The target is Alba, a DNA/RNA-binding protein from a Candidatus Bathyarchaeota archaeon. The site is a helical surface rich in methionine and phenylalanine, bordered by loops that carry lysines.

Target sequence: MAESQAGEKPIEKPRPPIPPNTILIGKKPLMSYATAVMMHFHSGAKELTIKARGRAISRAVDVVEVVRRRFFAGKIDVKNVAIGTETVGGGEDVRNVSTIEIQLELKE

The starting binder is a 116-residue nanobody: QVQLVESGGGLVRTGGSLRLSCAASGSTNKLYIFKWYRQAPGLQREWIATIFGKRIRLYASSVEGRFTGSRENEETVYLYLNNLEPEDTAVYYCEVFDLLEEREYWGQGTQVTVSS

The predicted pose of the binder on its target:
């Protein structure tokens, strides 16, 4: 979930639940997300989707590469990478933001 | 904070088998990634296996099919070395990465010697 909220600003609507087998990359430290990825696979899962938008896209790629190279010795598949656009914001402050979805799957 | 004890090394003939163990202690959190490495005299340390959670068992191609990792519990793993050859002679090291503390720890190593 979001790392922090703006201090004096009104609280926005709660975000929708994260789908199963999905991690949304935000503003937390890189290793916080890498740990979440590893916890997901620790539980016995075979696949995972990493999602990010805007500036978090670079961090999402970094998370995937740290996990793949440091913890899996290159033995996890990047099954699919999808890019797109999402409309965000509310009221008069609507804008388009780039998105990425990276699908990981355990080999063997 | 985490202490590692490797054991199970020794002298064995070509074609023989050994079981190495790595036991981690001293941490209150037990989300460990276990890795095995080996180092023969004069060579670089070589990654040979990774053991994590219920399903993750990864092996270097040099040992795949002959070495098998297993997890007894959150703190202890084994590496079964089968069909050993003289080229497998090395000091075998266990490394643990504690995911929650983001720290790695190394054992002192256990010698495996494979003779004629």
């Amino acid at each position: 979930m979001a790392e922090s909220q703006a201090g004096e600003k009104p609280i926005e609507k709660p975000r929708p639940p994260i789908p199963p087998n999905t991690i949304l990359i935000g503003k937390k430290p890189l290793m916080s997300y890498a740990t979440a990825v590893m916890m997901h696979f620790h539980s016995g899962a075979k696949e995972l989707t990493i999602k990010a938008r805007g500036r978090a896209i670079s961090r999402a790629v970094d998370v995937v590469e740290v996990v793949r190279r440091r913890f899996f010795a290159g033995k996890i598949d990047v099954k699919n990478v999808a890019i797109g656009t999402e409309t965000v914001g509310g009221g008069e402050d609507v804008r388009n933001v780039s998105t990425i979805e990276i699908q990981l799957e355990l080999k063997e | 904070q985490v202490q590692l004890v490797e054991s199970g090394g020794g002298l064995v003939r070509t074609g023989g088998s050994l079981r190495l163990s790595c036991a981690a202690s001293g941490s209150t959190n037990k989300l460990y990634i276990f890795k095995w490495y080996r180092q023969a005299p004069g060579l670089q340390r070589e990654w040979i296996a990774t053991i994590f959670g219920k399903r993750i068992r990864l092996y270097a191609s040099s040992v795949e099919g002959r070495f098998t990792g297993s997890r007894e519990n959150e703190e202890t793993v084994y590496l079964y070395l089968n069909n050993l050859e003289p080229e497998d002679t090395a000091v075998y090291y266990c490394e643990v990465f504690d995911l929650l503390e983001e720290r790695e720890y190394w054992g002192q190593g256990t010698q495996v010697t494979v003779s004629s």

All structures here are computed, and the effect of each substitution is judged from those predictions, with nothing measured. Numbering runs sequentially along each chain, not by an antibody scheme. Substitutions are always in the binder, and each round starts from the template, the best design so far.

## Round 1

Problem: Ile56 in CDR2 rests against the target's Phe41 and Phe72. What does isoleucine 56 to lysine do?

Solution: Computed binding drops sharply, and no reliable complex emerges. A positive charge probably suits neither these rings nor the target's nearby lysines.

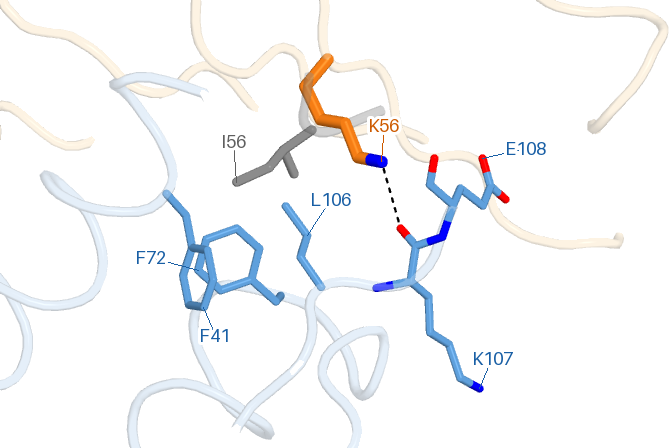
Isoleucine 56 (gray) to lysine (orange), with target Phe41, Phe72 and Leu106 in blue. Only one of the repeated predictions is pictured each time, with dashes for its possible hydrogen bonds; a bond that most other predictions lack is treated as absent in the text.

## Round 2

Problem: In CDR1, Leu31 touches target Met39 and His42, and Ile33 touches target Met38 and Phe71. What about leucine 31 to phenylalanine with isoleucine 33 to methionine?

Solution: Predicted affinity increases, and both substitutions enter the template. Phe31 keeps the same partners, while Met33 also reaches target Phe72. Flexible methionine may fit between the rings better, though either change could be responsible.

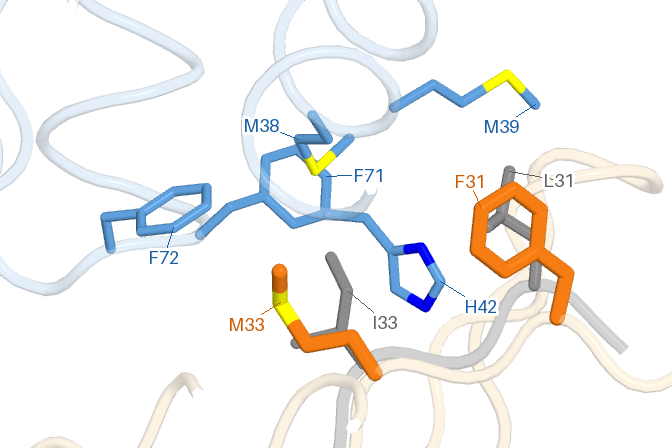
Leucine 31 to phenylalanine and isoleucine 33 to methionine, near target Met39, His42 and Phe72.

## Round 3

Problem: Phe52 in CDR2 lies against target Met38, His42 and Phe72. How does phenylalanine 52 to leucine fare?

Solution: It is computed to be unfavorable. Leucine gains target Phe41 but loses Met38, perhaps leaving space unfilled in this template.

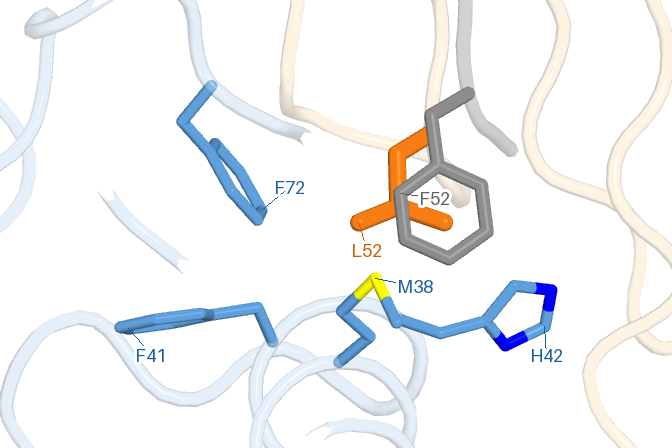
Phenylalanine 52 to leucine, among target Met38, Phe41, His42 and Phe72.

## Round 4

Problem: Phe31 meets target Met39 and His42, and Glu102 in CDR3 meets target Met31. What follows from phenylalanine 31 to methionine plus glutamate 102 to histidine?

Solution: Computed binding goes down. His102 adds a hydrogen bond to target Thr35, but the binder's Phe52 and Leu99 lose target Phe72 and Thr35 respectively, which may outweigh it.

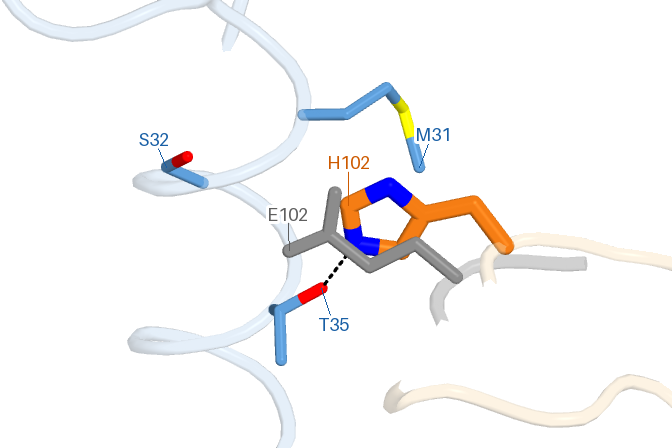
Glutamate 102 to histidine, beside target Met31 and Thr35.

## Round 5

Problem: With Phe31 still against target Met39 and His42, what does phenylalanine 31 to isoleucine do?

Solution: Predicted affinity decreases steeply, leaving no trustworthy pose. Isoleucine branches right next to the backbone, which may be awkward here.

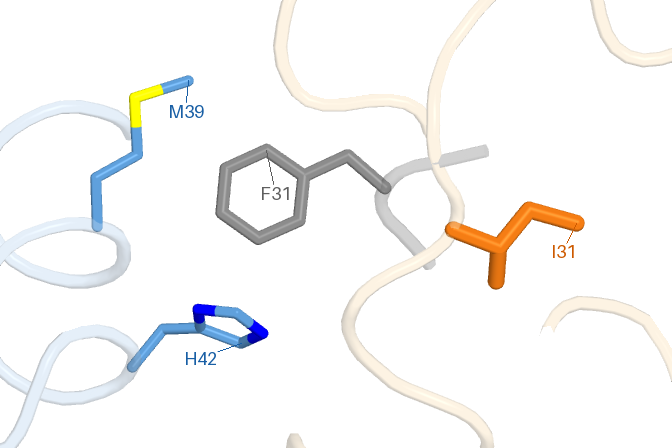
Phenylalanine 31 to isoleucine, overlaid on the template's pose near target Met39 and His42.

## Round 6

Problem: In CDR3, Leu99 touches target Thr35 and Met38, and Glu102 touches target Met31. How about leucine 99 to isoleucine with glutamate 102 to histidine?

Solution: Computed binding goes up, and both are kept. Ile99 sits against target Met38 and Met39. Its backbone and His102 each hydrogen-bond to target Thr35, plausibly anchoring the loop to the helix.

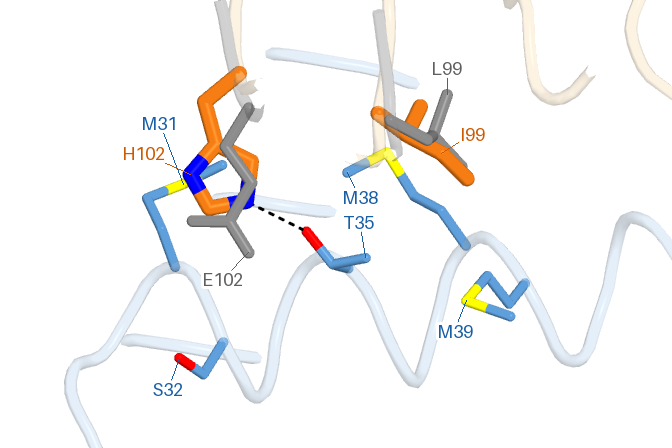
Leucine 99 to isoleucine and glutamate 102 to histidine, along target Met31, Thr35 and Met38.

## Round 7

Problem: Met33 contacts target Met38, Phe71 and Phe72, while His102 engages target Met31 and Thr35. What comes of methionine 33 to leucine and histidine 102 to glutamate?

Solution: The pair is computed to be unfavorable. Leu33 misses target Met38, and the CDR3 hydrogen bonds to target Thr35 disappear. Either loss could matter.

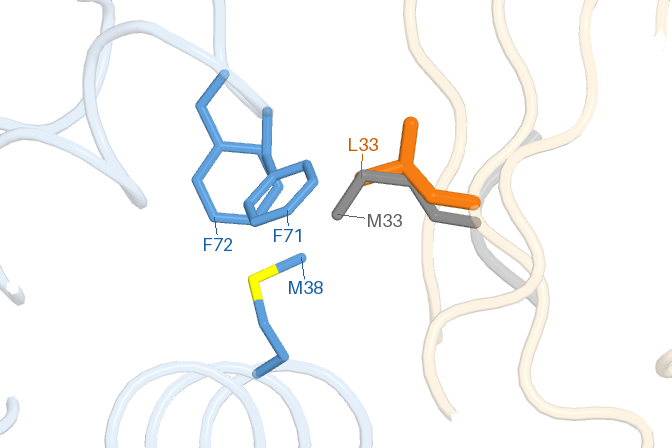
Methionine 33 to leucine, facing target Met38, Phe71 and Phe72.

## Round 8

Problem: Phe52 touches target Met38, His42 and Phe72, and Leu58 touches target Phe72 and Lys75. What do phenylalanine 52 to tryptophan and leucine 58 to tryptophan bring?

Solution: Predicted affinity decreases greatly. Trp52 reaches target Met39 and hydrogen-bonds to the backbone of Met38, while Trp58 adds target Leu106. These gains don't explain the result, though the rings may be too bulky.

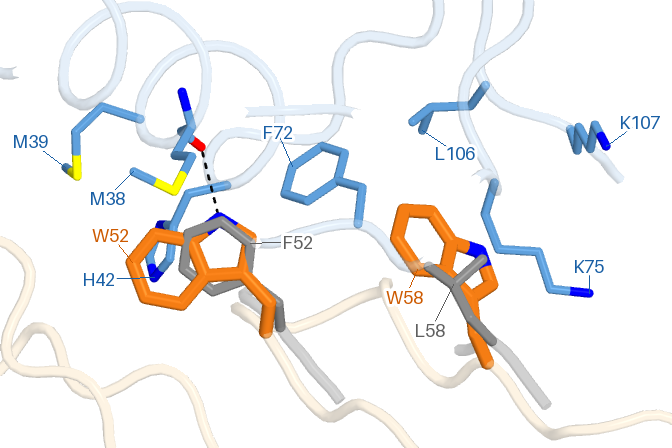
Phenylalanine 52 and leucine 58 to tryptophan, near target Met38, Phe72 and Leu106.

## Round 9

Problem: Phe31 leans on target Met39 and His42. What happens with phenylalanine 31 to methionine alone?

Solution: It is computed to be favorable and joins the template. Its partners stay the same, while the binder's Glu104 forms a salt bridge with target Arg70. This design differs from that of round 4 only by Ile99, so context appears to matter.

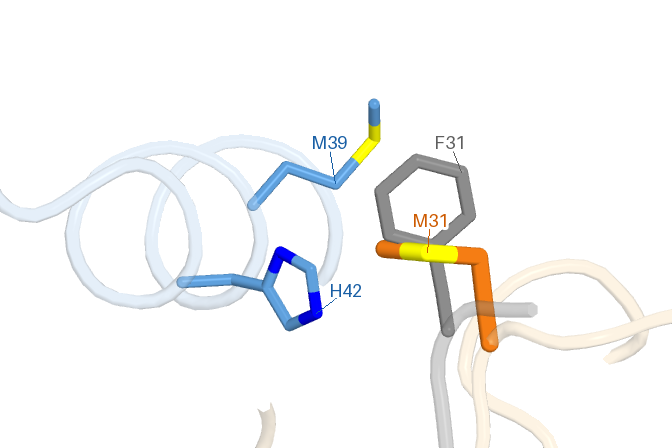
Phenylalanine 31 to methionine, against target Met39 and His42.

## Round 10

Problem: Lys35 hydrogen-bonds to the backbone of target Arg70 and Phe71, and Phe52 covers target Met38, His42 and Phe72. What about lysine 35 to phenylalanine with phenylalanine 52 to asparagine?

Solution: Computed binding plunges, and the binder cannot be placed with confidence. Removing a hydrogen-bond donor while making a hydrophobic contact polar is a likely cause.

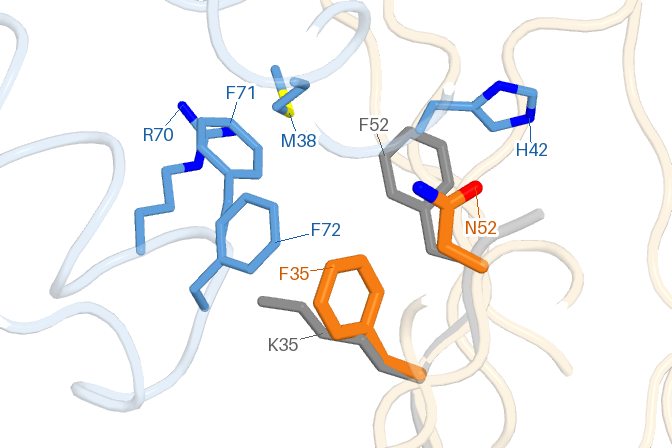
Lysine 35 to phenylalanine and phenylalanine 52 to asparagine, overlaid on the template's pose near target His42, Arg70 and Phe71.

## Round 11

Problem: Lys35 and Phe52 have those same partners, and Ile99 meets target Thr35, Met38 and Met39. How do lysine 35 to proline, phenylalanine 52 to tyrosine and isoleucine 99 to serine fare?

Solution: They are computed to be strongly unfavorable, with no dependable complex. Proline cannot donate hydrogen bonds and may distort its strand, though the other changes could contribute.

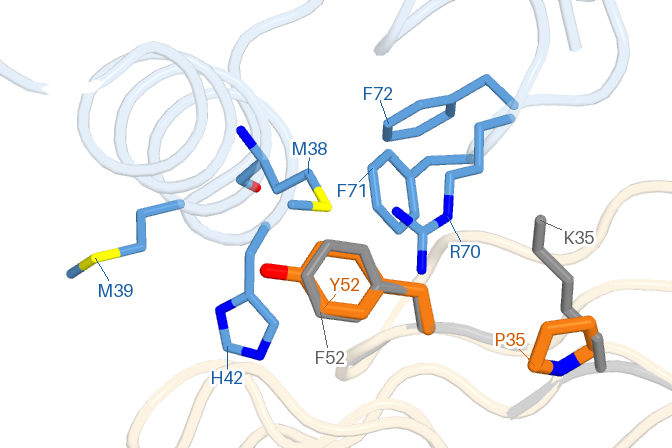
Lysine 35 to proline and phenylalanine 52 to tyrosine, overlaid on the template's pose near target Met38, Arg70 and Phe71.

## Round 12

Problem: Met33, Phe52 and Ile99 all touch target Met38. What results from methionine 33 to leucine, phenylalanine 52 to leucine and isoleucine 99 to leucine?

Solution: Predicted affinity decreases sharply. Of the three, only Leu99 still reaches Met38, and the binder's Lys35 and Tyr59 lose hydrogen bonds to target Phe71 and Lys75 respectively. Shape seems to matter as well as hydrophobicity.

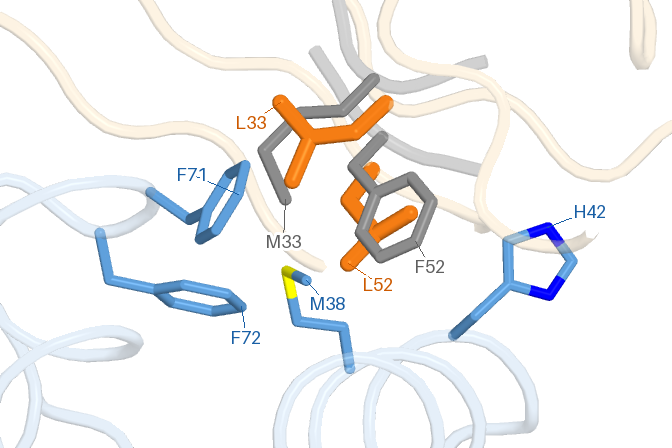
Methionine 33 and phenylalanine 52 to leucine, near target Met38, Phe71 and Phe72.

## Round 13

Problem: Ile56 now touches target Phe41 and Leu106, and Phe97 touches target Met31 and Phe71. What do isoleucine 56 to tyrosine and phenylalanine 97 to isoleucine do?

Solution: Computed binding goes far down. Tyr56 trades target Phe41 for Phe72, and Ile97 loses target Met31. Polar links to target Thr35, Arg70 and Lys75 also break, suggesting a shifted interface.

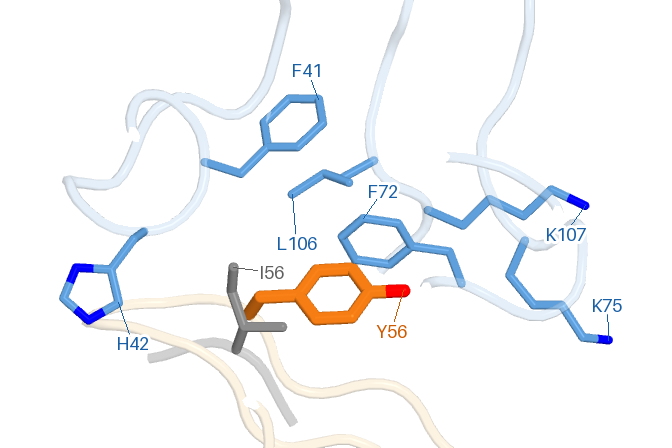
Isoleucine 56 to tyrosine, among target Phe41, Phe72 and Leu106.

## Round 14

Problem: Phe97 and His102 both contact target Met31, and His102 bonds to target Thr35. How about phenylalanine 97 to methionine with histidine 102 to phenylalanine?

Solution: This is computed to be highly unfavorable. Phe102 spreads onto target Ala34 and Phe71, but Met97 loses target Met31. The Thr35 hydrogen bonds and the salt bridge to target Arg70 vanish, and extra packing apparently cannot compensate.

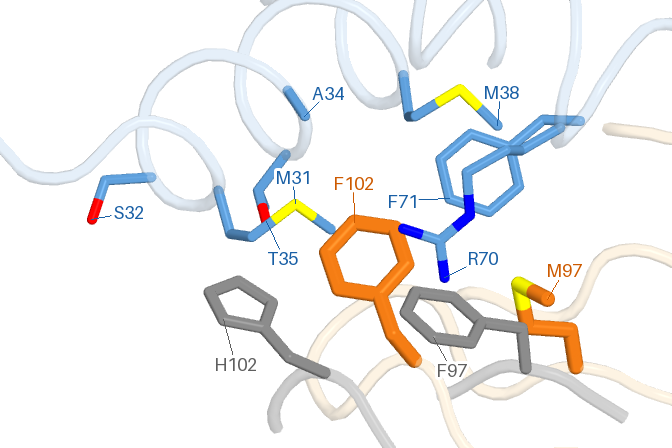
Phenylalanine 97 to methionine and histidine 102 to phenylalanine, near target Met31, Thr35 and Phe71.

## Round 15

Problem: Met33 touches target Met38, Phe71 and Phe72, Ile56 meets target Phe41 and Leu106, and Leu58 meets target Phe72 and Lys75. What follows from methionine 33 to valine, isoleucine 56 to tyrosine and leucine 58 to isoleucine?

Solution: Predicted affinity decreases greatly. Val33 only grazes target Met38 and Phe71 and may be too short. Tyr56 again leaves target Phe41, while Ile58 keeps its partners.

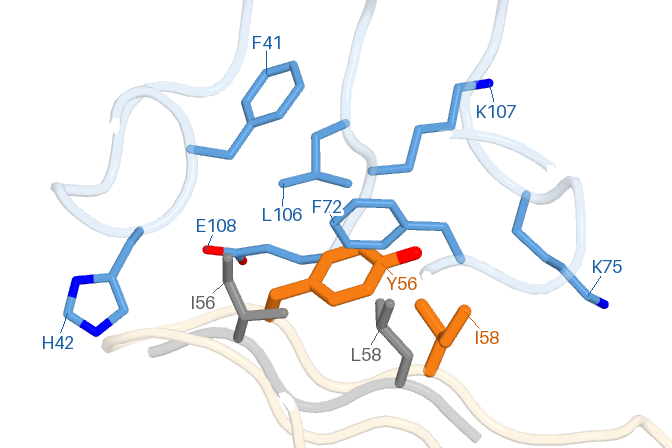
Isoleucine 56 to tyrosine and leucine 58 to isoleucine, beside target Phe72, Lys75 and Leu106.

## Round 16

Problem: Lys35 bonds to the target backbone at Arg70 and Phe71, Thr50 just brushes target Phe71, and Phe52 covers target Met38, His42 and Phe72. What about lysine 35 to arginine, threonine 50 to leucine and phenylalanine 52 to leucine?

Solution: Computed binding goes up, and all three enter the template. Arg35 preserves the backbone bonds, Leu50 meets target Phe72, and Leu52 touches target Phe41, His42 and Phe72, although the salt bridge to Arg70 is lost. Leu52 alone is unfavorable in round 3, so Leu50 may supply the missing bulk.

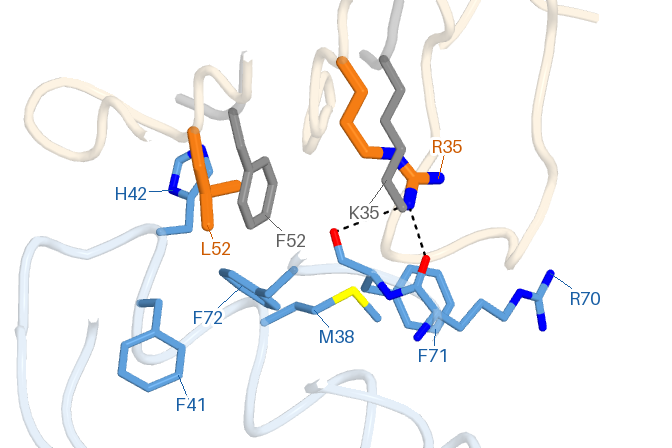
Lysine 35 to arginine and phenylalanine 52 to leucine, near target Phe41, Arg70 and Phe71.

## Round 17

Problem: Tyr32 skims target His42, and Ile56 now lies against target Gly44, Lys46 and Leu106. What do tyrosine 32 to arginine and isoleucine 56 to threonine bring?

Solution: Predicted affinity is essentially unchanged, so the template stays. Arg32 remains peripheral. Thr56 hydrogen-bonds to the backbone of target Phe41, perhaps offsetting lost packing.

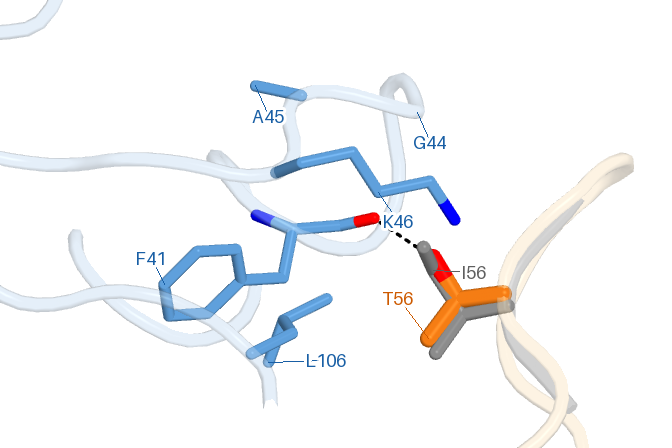
Isoleucine 56 to threonine, near target Phe41, Gly44 and Lys46.

## What the predictions favor

The best design comes from round 16, with a confidently modelled interface and computed binding far above the start.

Final sequence: QVQLVESGGGLVRTGGSLRLSCAASGSTNKMYMFRWYRQAPGLQREWIALILGKRIRLYASSVEGRFTGSRENEETVYLYLNNLEPEDTAVYYCEVFDILEHREYWGQGTQVTVSS

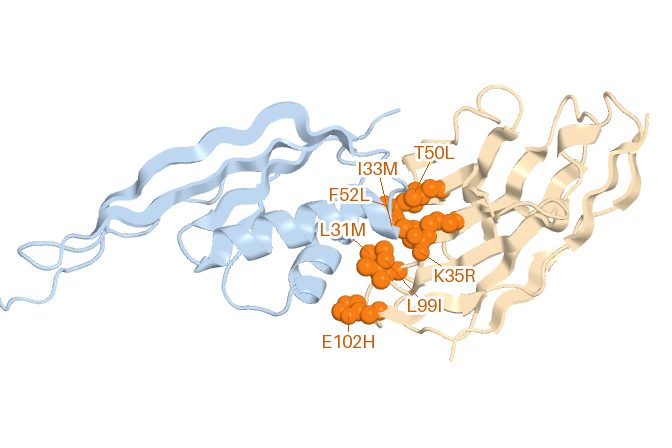
The final complex, with the target pale blue, the binder pale orange and side chains that differ from the start as orange spheres.

The predictions favor a fitted hydrophobic surface over target Met38, Phe41, Phe71 and Phe72. The binder supplies it with a long, flexible Met33, leucines together at 50 and 52, an aromatic Phe97 and Ile99. At the edges, its Met31 covers target His42, and its Trp47 and Leu58 rest on target Lys75.

They also favor polar anchors: lysine or arginine at binder position 35 for the target backbone at Arg70 and Phe71, His102 for target Thr35, and the backbone of Tyr59 for target Lys75. Binder position 56 accepts isoleucine or, apparently, threonine.

The clearest things to avoid in the binder are lysine at 56 and isoleucine at 31. On the weaker evidence of combined substitutions, the predictions also disfavor shortening 33, removing the donor at 35, losing the ring at 97, placing tyrosine at 56, or pairing tryptophans at 52 and 58.